# Side-chain substitutions in a minibinder against a *Kordiimonas* YybH family protein

The target was a YybH family protein from *Kordiimonas*, or possibly one domain of it.

Target sequence: MIAKGMNYVFGLALLAISTTATVQAEENKALYNFVHDNNQAIAKAILEGDADFLSSGYTDDSYLMAPDTPLLRGPAGAHGYWQAVIDSKPAEVKLVTTEVHESGDLAYGTGTLAVTAQDGKVYNSNYVLVFKKIGSEWRLHLDIWTPTPASGK

Starting minibinder: SVEELFHEFISLALETLEVRDDPEKVKKLMKRVDELFEKIKASGHKDIIEQAEAFYKMLKEELAQ

All structures and effects on binding were computed, and none was measured.

## The third helix and the target loop around Thr69

The first candidate combined Asp22 to Asn, Asp47 to His and Gln51 to His. The binder's Asp22, in a loop, had no stable contact with the target. In its third helix, Asp47 lay against the target's Thr69 and Pro70, while Gln51 touched Met65 and hydrogen-bonded to the backbone of Ala66 and Thr69. The candidate ranked higher than the start and became the running best. Asn22 remained uninvolved, His47 added the target's Asp68, and His51 kept Met65 and the Thr69 bond, losing Ala66 but gaining Leu71. Broader ring contacts and less negative charge near Asp68 may have helped, although no single substitution could be credited.

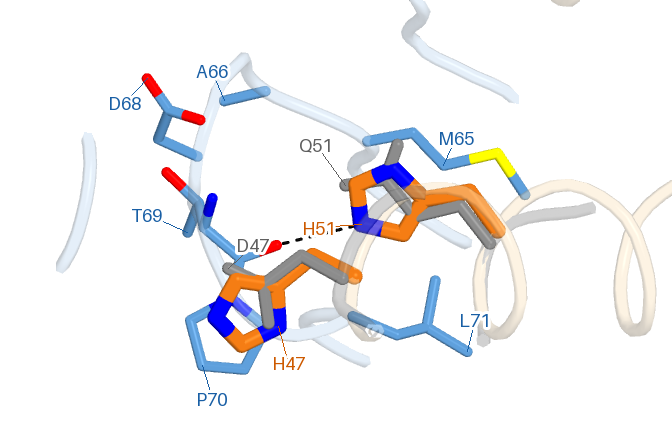
Gln51 to His and Asp47 to His beside the target's Met65, Ala66 and Asp68 to Leu71, with old side chains gray, new ones orange and target residues blue. Only one of the repeated predictions is pictured each time, with dashes for its possible hydrogen bonds; a bond that most other predictions lack is treated as absent in the text.

His47 to Glu replaced the ring resting on the target's Asp68, Thr69 and Pro70. This was computed to be strongly unfavorable, and His47 stayed. The binder adopted another pose, with Glu47 only grazing the target's Gly111 and Asn126. Repulsion from Asp68 was a plausible contributor, though the starting design had accommodated the shorter Asp.

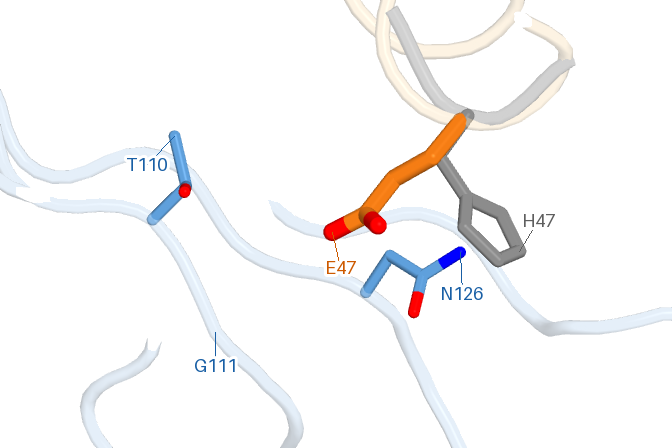
His47 to Glu near the target's Thr110, Gly111 and Asn126, with the old binder overlaid on the new pose.

## The binder's helices and loop along the target's strands

The next candidate paired Glu18 to Lys with Glu62 to Met. Glu18, in the first helix, touched the target's His101 and Tyr108 and hydrogen-bonded to the former; Glu62, in the third, touched Leu106. The ranking was essentially unchanged, and neither substitution was kept. Lys18 exchanged the hydrogen bond for a salt bridge to the target's Glu99, and Met62 still met Leu106. Elsewhere, the binder's Met58 gained the target's Val130 and its Leu17 lost a backbone bond to Ser103, so gains and losses may have canceled.

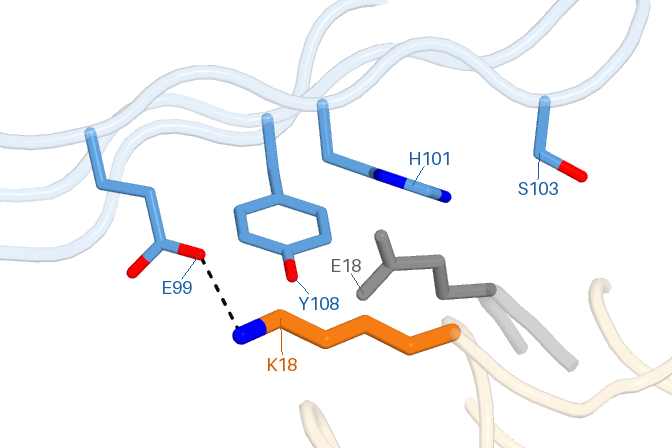
Glu18 to Lys with the target's Glu99, His101, Ser103 and Tyr108.

Glu3 to Ala, Ala54 to Asp and Phe55 to Gln altered residues that touched, respectively, the target's Pro147, its Tyr63, and its Leu142 and Ile144. The candidate ranked far lower and was discarded. No reliable binding arrangement was predicted. Placing a carboxylate and an amide against largely hydrophobic strands was probably costly, but the three effects were not separated.

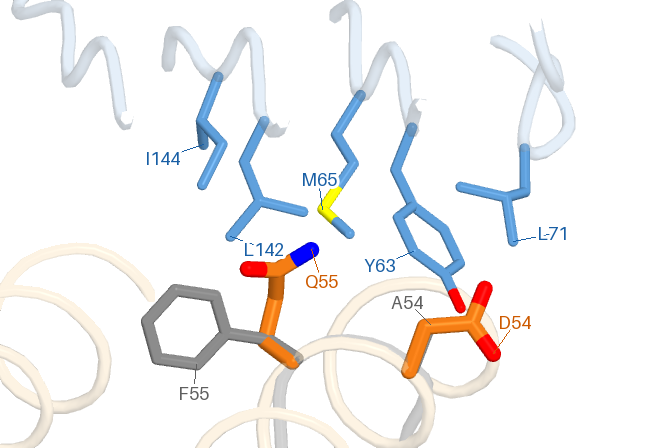
Phe55 to Gln and Ala54 to Asp, overlaid on the earlier pose, with the target's Tyr63, Met65, Leu71, Leu142 and Ile144.

His47 to Asp and His51 to Gln restored the original residues where the histidines met the target's Thr69 loop and Met65. They came with Glu62 to Gln, beside the target's Leu106. The combination was computed to be highly unfavorable and was dropped. The binder could not be placed with confidence. This was consistent with useful histidines, but the starting design had docked without them, so Gln62 or the retained Asn22 may also have mattered.

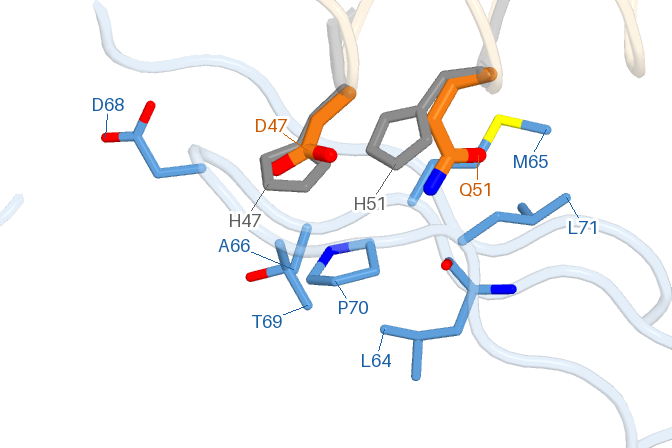
His51 to Gln and His47 to Asp, overlaid on the earlier pose, with the target's Leu64 to Ala66 and Asp68 to Leu71.

Arg20 to Val changed a binder loop residue that only brushed the target's Ser103. It ranked much lower, and Arg20 was retained. The pose changed, and Val20 found no consistent partner. So slight an original contact did not explain the result; a β-branched residue may have suited the loop poorly.

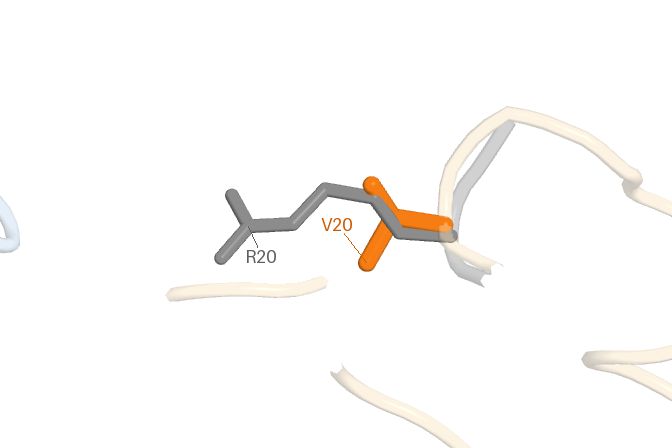
Arg20 to Val, with the old binder overlaid on the new pose and no target residue near enough to draw.

## The patch around the target's Leu142

Glu3 to Asn, at the contact with the target's Pro147, was joined by Met58 to Phe, at the contact with Leu142. The pair was computed to be favorable and was carried into the running best. Asn3 still touched Pro147, while Phe58 covered the target's Leu106 and His141 as well as Leu142. The aromatic ring probably filled this patch more completely, although it was never tested apart from Asn3.

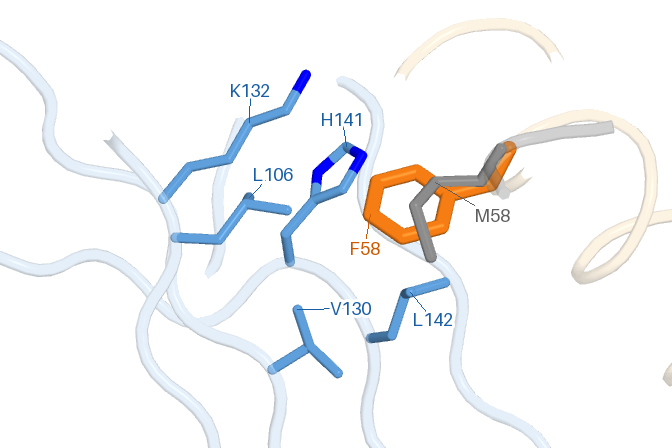
Met58 to Phe among the target's Leu106, Val130, Lys132, His141 and Leu142.

Phe55 to Glu put a carboxylate where a ring had lain on the target's Leu142 and Ile144. The candidate fell far below the running best and was set aside. In a different pose, Glu55 hydrogen-bonded to the target's Asn33 and sat near the like-charged Asp37. The two aliphatic residues offered no partner for a charge, which likely disfavored the original pose.

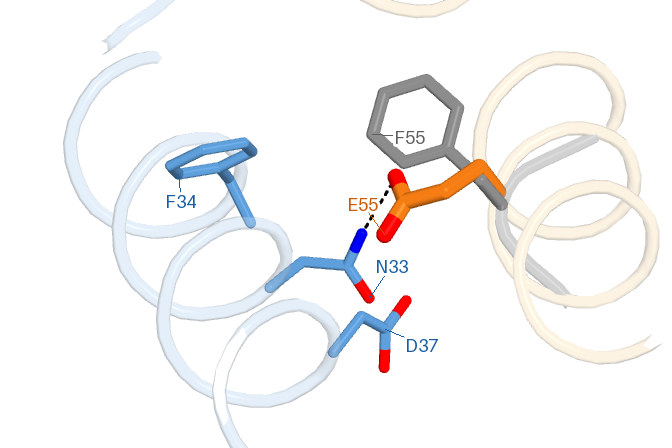
Phe55 to Glu by the target's Asn33, Phe34 and Asp37, with the old binder overlaid on the new pose.

## The beginning of the first helix

His7 to Gln exchanged a residue lying against the target's Asn126. It ranked higher and was adopted into the running best. Gln7 instead touched the target's Thr146 and hydrogen-bonded to it, suggesting that the flexible amide reached a partner the ring had not. The binder's Glu62 also gained a salt bridge to the target's Lys132, while Arg20 lost a hydrogen bond that it had been making to Ser103.

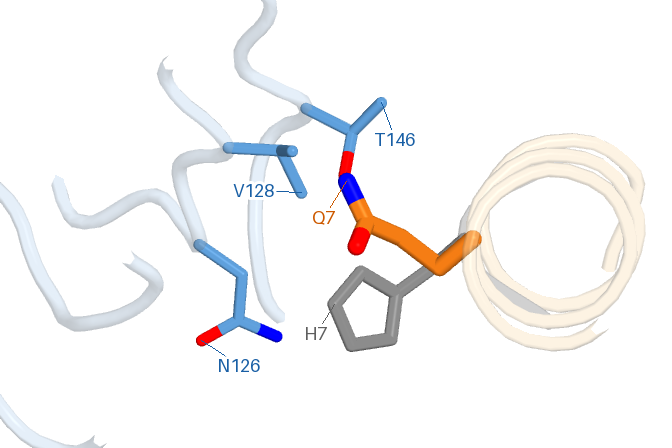
His7 to Gln with the target's Asn126, Val128 and Thr146.

Asn3, which now touched the target's Thr146, was the site of Asn3 to Lys. The substitution was computed to be very unfavorable and was not kept. The binder was repositioned, bringing Lys3 against the target's His101. A positive charge may have been unwelcome near the helix's amino terminus or the target's Lys153, but the contacts did not establish a cause.

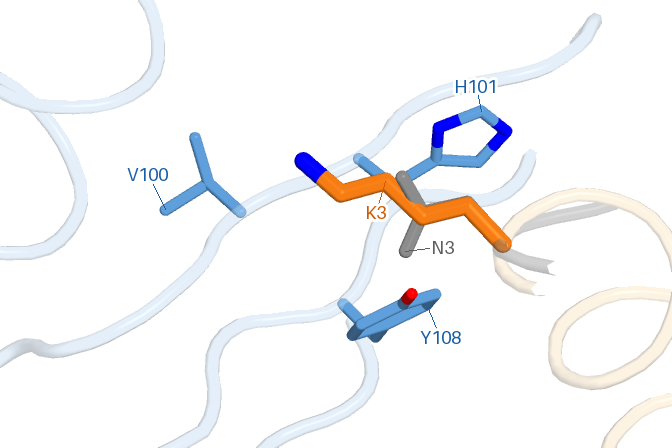
Asn3 to Lys near the target's Val100, His101 and Tyr108, with the old binder overlaid on the new pose.

Asn3 to Asp placed the opposite charge at the same Thr146 contact. This candidate ranked about level with the running best, which kept Asn3. Asp3 touched the target's Thr146 and Pro147. Since Glu had also occupied the site, it appeared to accept neutral polar or acidic residues.

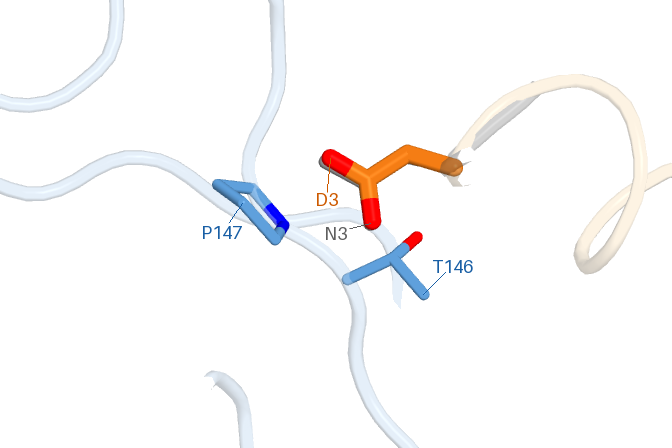
Asn3 to Asp beside the target's Thr146 and Pro147.

Ile10 to Ala shortened a side chain resting on the target's Val128. The computed effect was neutral, and Ile10 remained. Ala10 scarcely reached Val128, but hydrogen bonds appeared from the binder's Gln7 to the target's Asn126 backbone, from the Leu14 backbone to Tyr108, and from Arg20 to Ser103. These may have offset the lost packing.

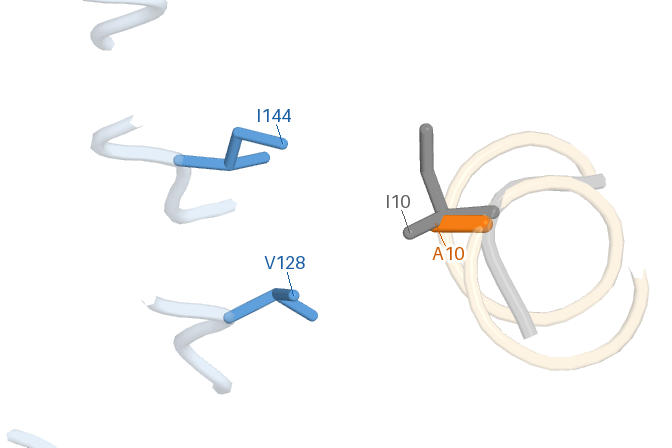
Ile10 to Ala with the target's Val128 and Ile144.

## The nonpolar face and its margins

Leu14 to Val, Ala54 to Leu and Phe55 to Arg were made together. Leu14 had contacted the target's Tyr108, Ala54 its Tyr63 and Leu71, and Phe55 its Leu142 and Ile144. The candidate ranked far lower and was rejected. It yielded no dependable pose. Arg55 fitted the pattern of polar residues faring badly at that position, although crowding by Leu54 or the shorter reach of Val14 could have contributed.

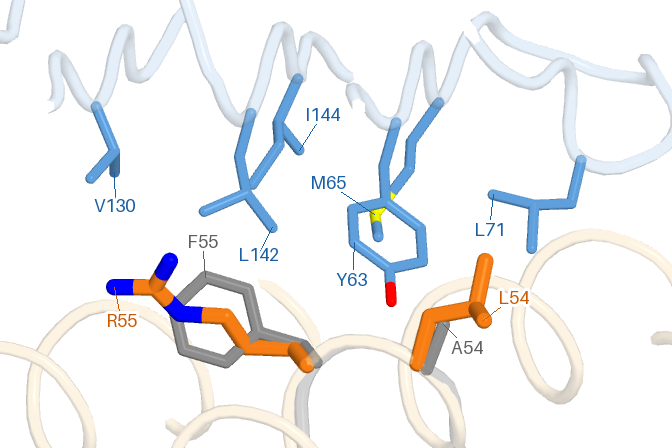
Phe55 to Arg and Ala54 to Leu, overlaid on the earlier pose, with the target's Tyr63, Met65, Leu71, Val130, Leu142 and Ile144.

Phe6 to Leu and Glu50 to Asp reduced two side chains. Phe6 had lain on the target's Ile144 and Thr146, and Glu50 had touched Leu71 and hydrogen-bonded to its backbone. The ranking hardly moved, and neither was carried forward. Leu6 preserved both contacts, whereas Asp50 lost hold of the target, presumably being too short. The binder's Phe55 lost the target's Ile144, but Phe58 gained Val130 and Arg20 bonded to Ser103, perhaps compensating.

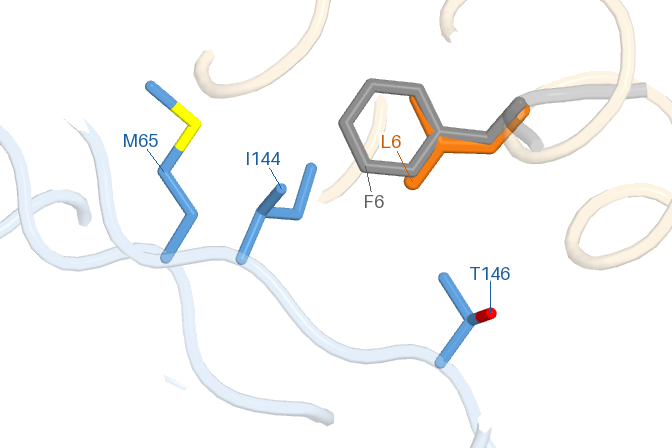
Phe6 to Leu with the target's Met65, Ile144 and Thr146.

## The polar margins and position 47

Gln7 to Ser and His47 to Arg altered the hydrogen bond to the target's Thr146 and the contact with its Asp68, Thr69 and Pro70. Together they were computed to be markedly unfavorable, leaving the running best unchanged. The pose differed: Ser7 skimmed the target's His101, Ser103, Leu106 and Tyr108, and Arg47 met Thr98. Ser may have been too short for Thr146, or Arg too large for the loop.

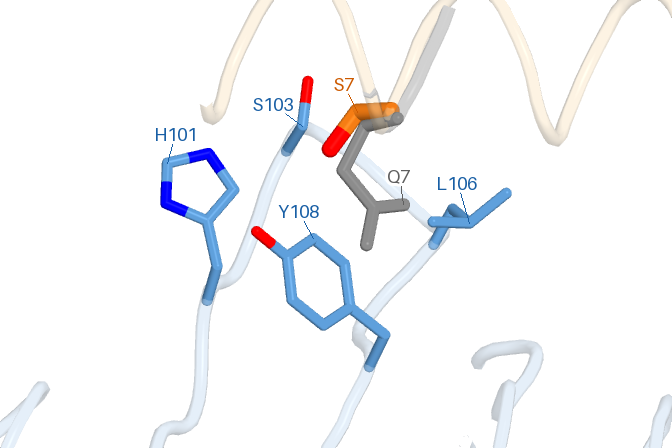
Gln7 to Ser near the target's His101, Ser103, Leu106 and Tyr108, with the old binder overlaid on the new pose.

Glu18 to Lys was then combined with His47 to Ala. Glu18 had hydrogen-bonded to the target's His101 and Tyr108, and His47 had spanned Asp68 to Pro70. The candidate ranked about the same and was not adopted. Lys18 touched only His101, and Ala47 only Asp68. New contacts from the binder's Leu14, Arg20 and Phe58 to the target's Val128, Ser103 and Val130, respectively, may have made up the difference. A ring at position 47 thus seemed dispensable in this combination.

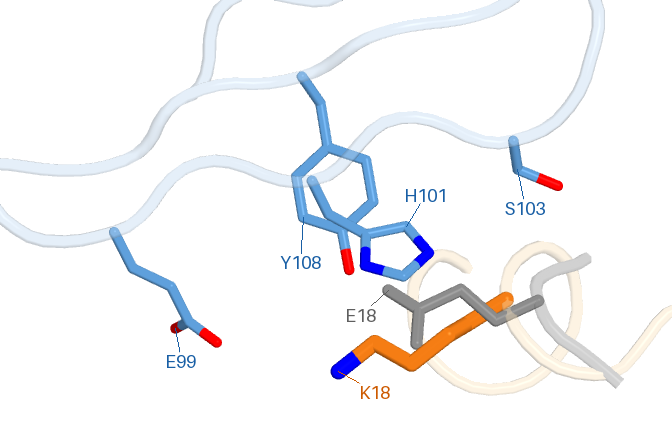
Glu18 to Lys alongside the target's Glu99, His101, Ser103 and Tyr108.

His47 to Phe set a larger, nonpolar ring where histidine had met the same target loop. It ranked far lower, so His47 was kept. Phe47 lay instead against the target's Thr110 and Asn126, and the binder's Glu18 lost its hydrogen bond to Tyr108. The more hydrophobic ring may have favored another surface over the partly polar loop.

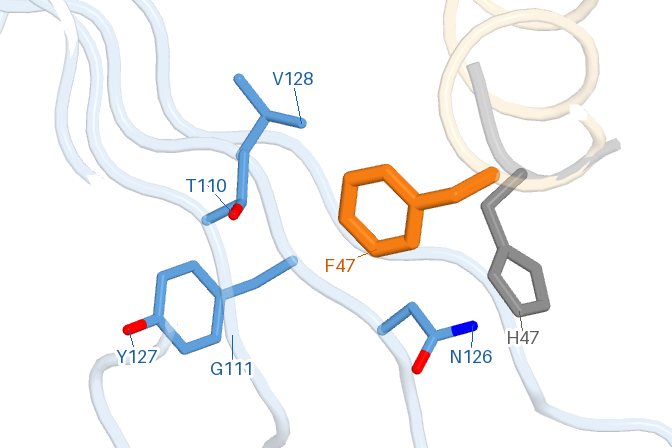
His47 to Phe by the target's Thr110, Gly111 and Asn126 to Val128, with the old binder overlaid on the new pose.

## The interface as a whole

The best design overall carried Glu3 to Asn, His7 to Gln, Asp22 to Asn, Asp47 to His, Gln51 to His and Met58 to Phe. It ranked far higher than the start, with a confidently predicted interface.

Final sequence: SVNELFQEFISLALETLEVRDNPEKVKKLMKRVDELFEKIKASGHKHIIEHAEAFYKFLKEELAQ

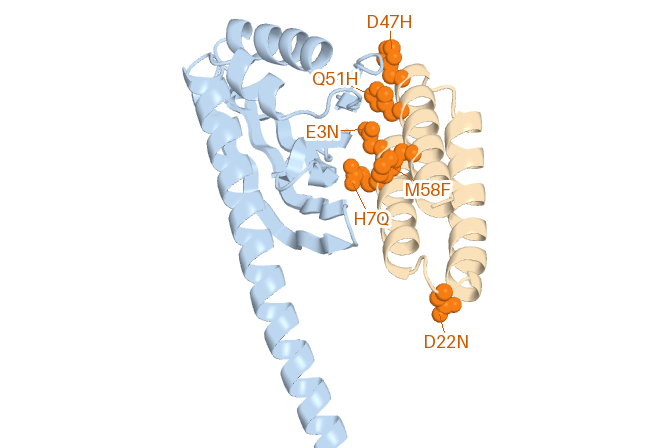
The whole final complex, with the target pale blue, the binder pale orange and side chains that differ from the start as orange spheres.

The predictions favored a hydrophobic center on the binder's third helix, with Phe55 on the target's Leu142 and Ile144 and Phe58 across Leu106, His141 and Leu142. Every candidate with a polar or charged residue at position 55 ranked far lower. Ala54, facing the target's Tyr63 and Leu71, was best left small, though its replacements were tested only in combinations. On the first helix, Phe6, Ile10 and Leu14 covered the target's Ile144, Val128 and Tyr108, and smaller nonpolar residues were tolerated at 6 and 10.

Around this center, the predictions favored Gln7 for a hydrogen bond to the target's Thr146, Asn or Asp at position 3, Arg20 near the target's Ser103, and histidines at 47 and 51 along its Thr69 loop. Positions 18, 50 and 62 accepted some variation. The substitutions to avoid were Lys at 3, Val at 20, Glu at 55, and Glu or Phe at 47, each of which was computed to be strongly unfavorable on its own.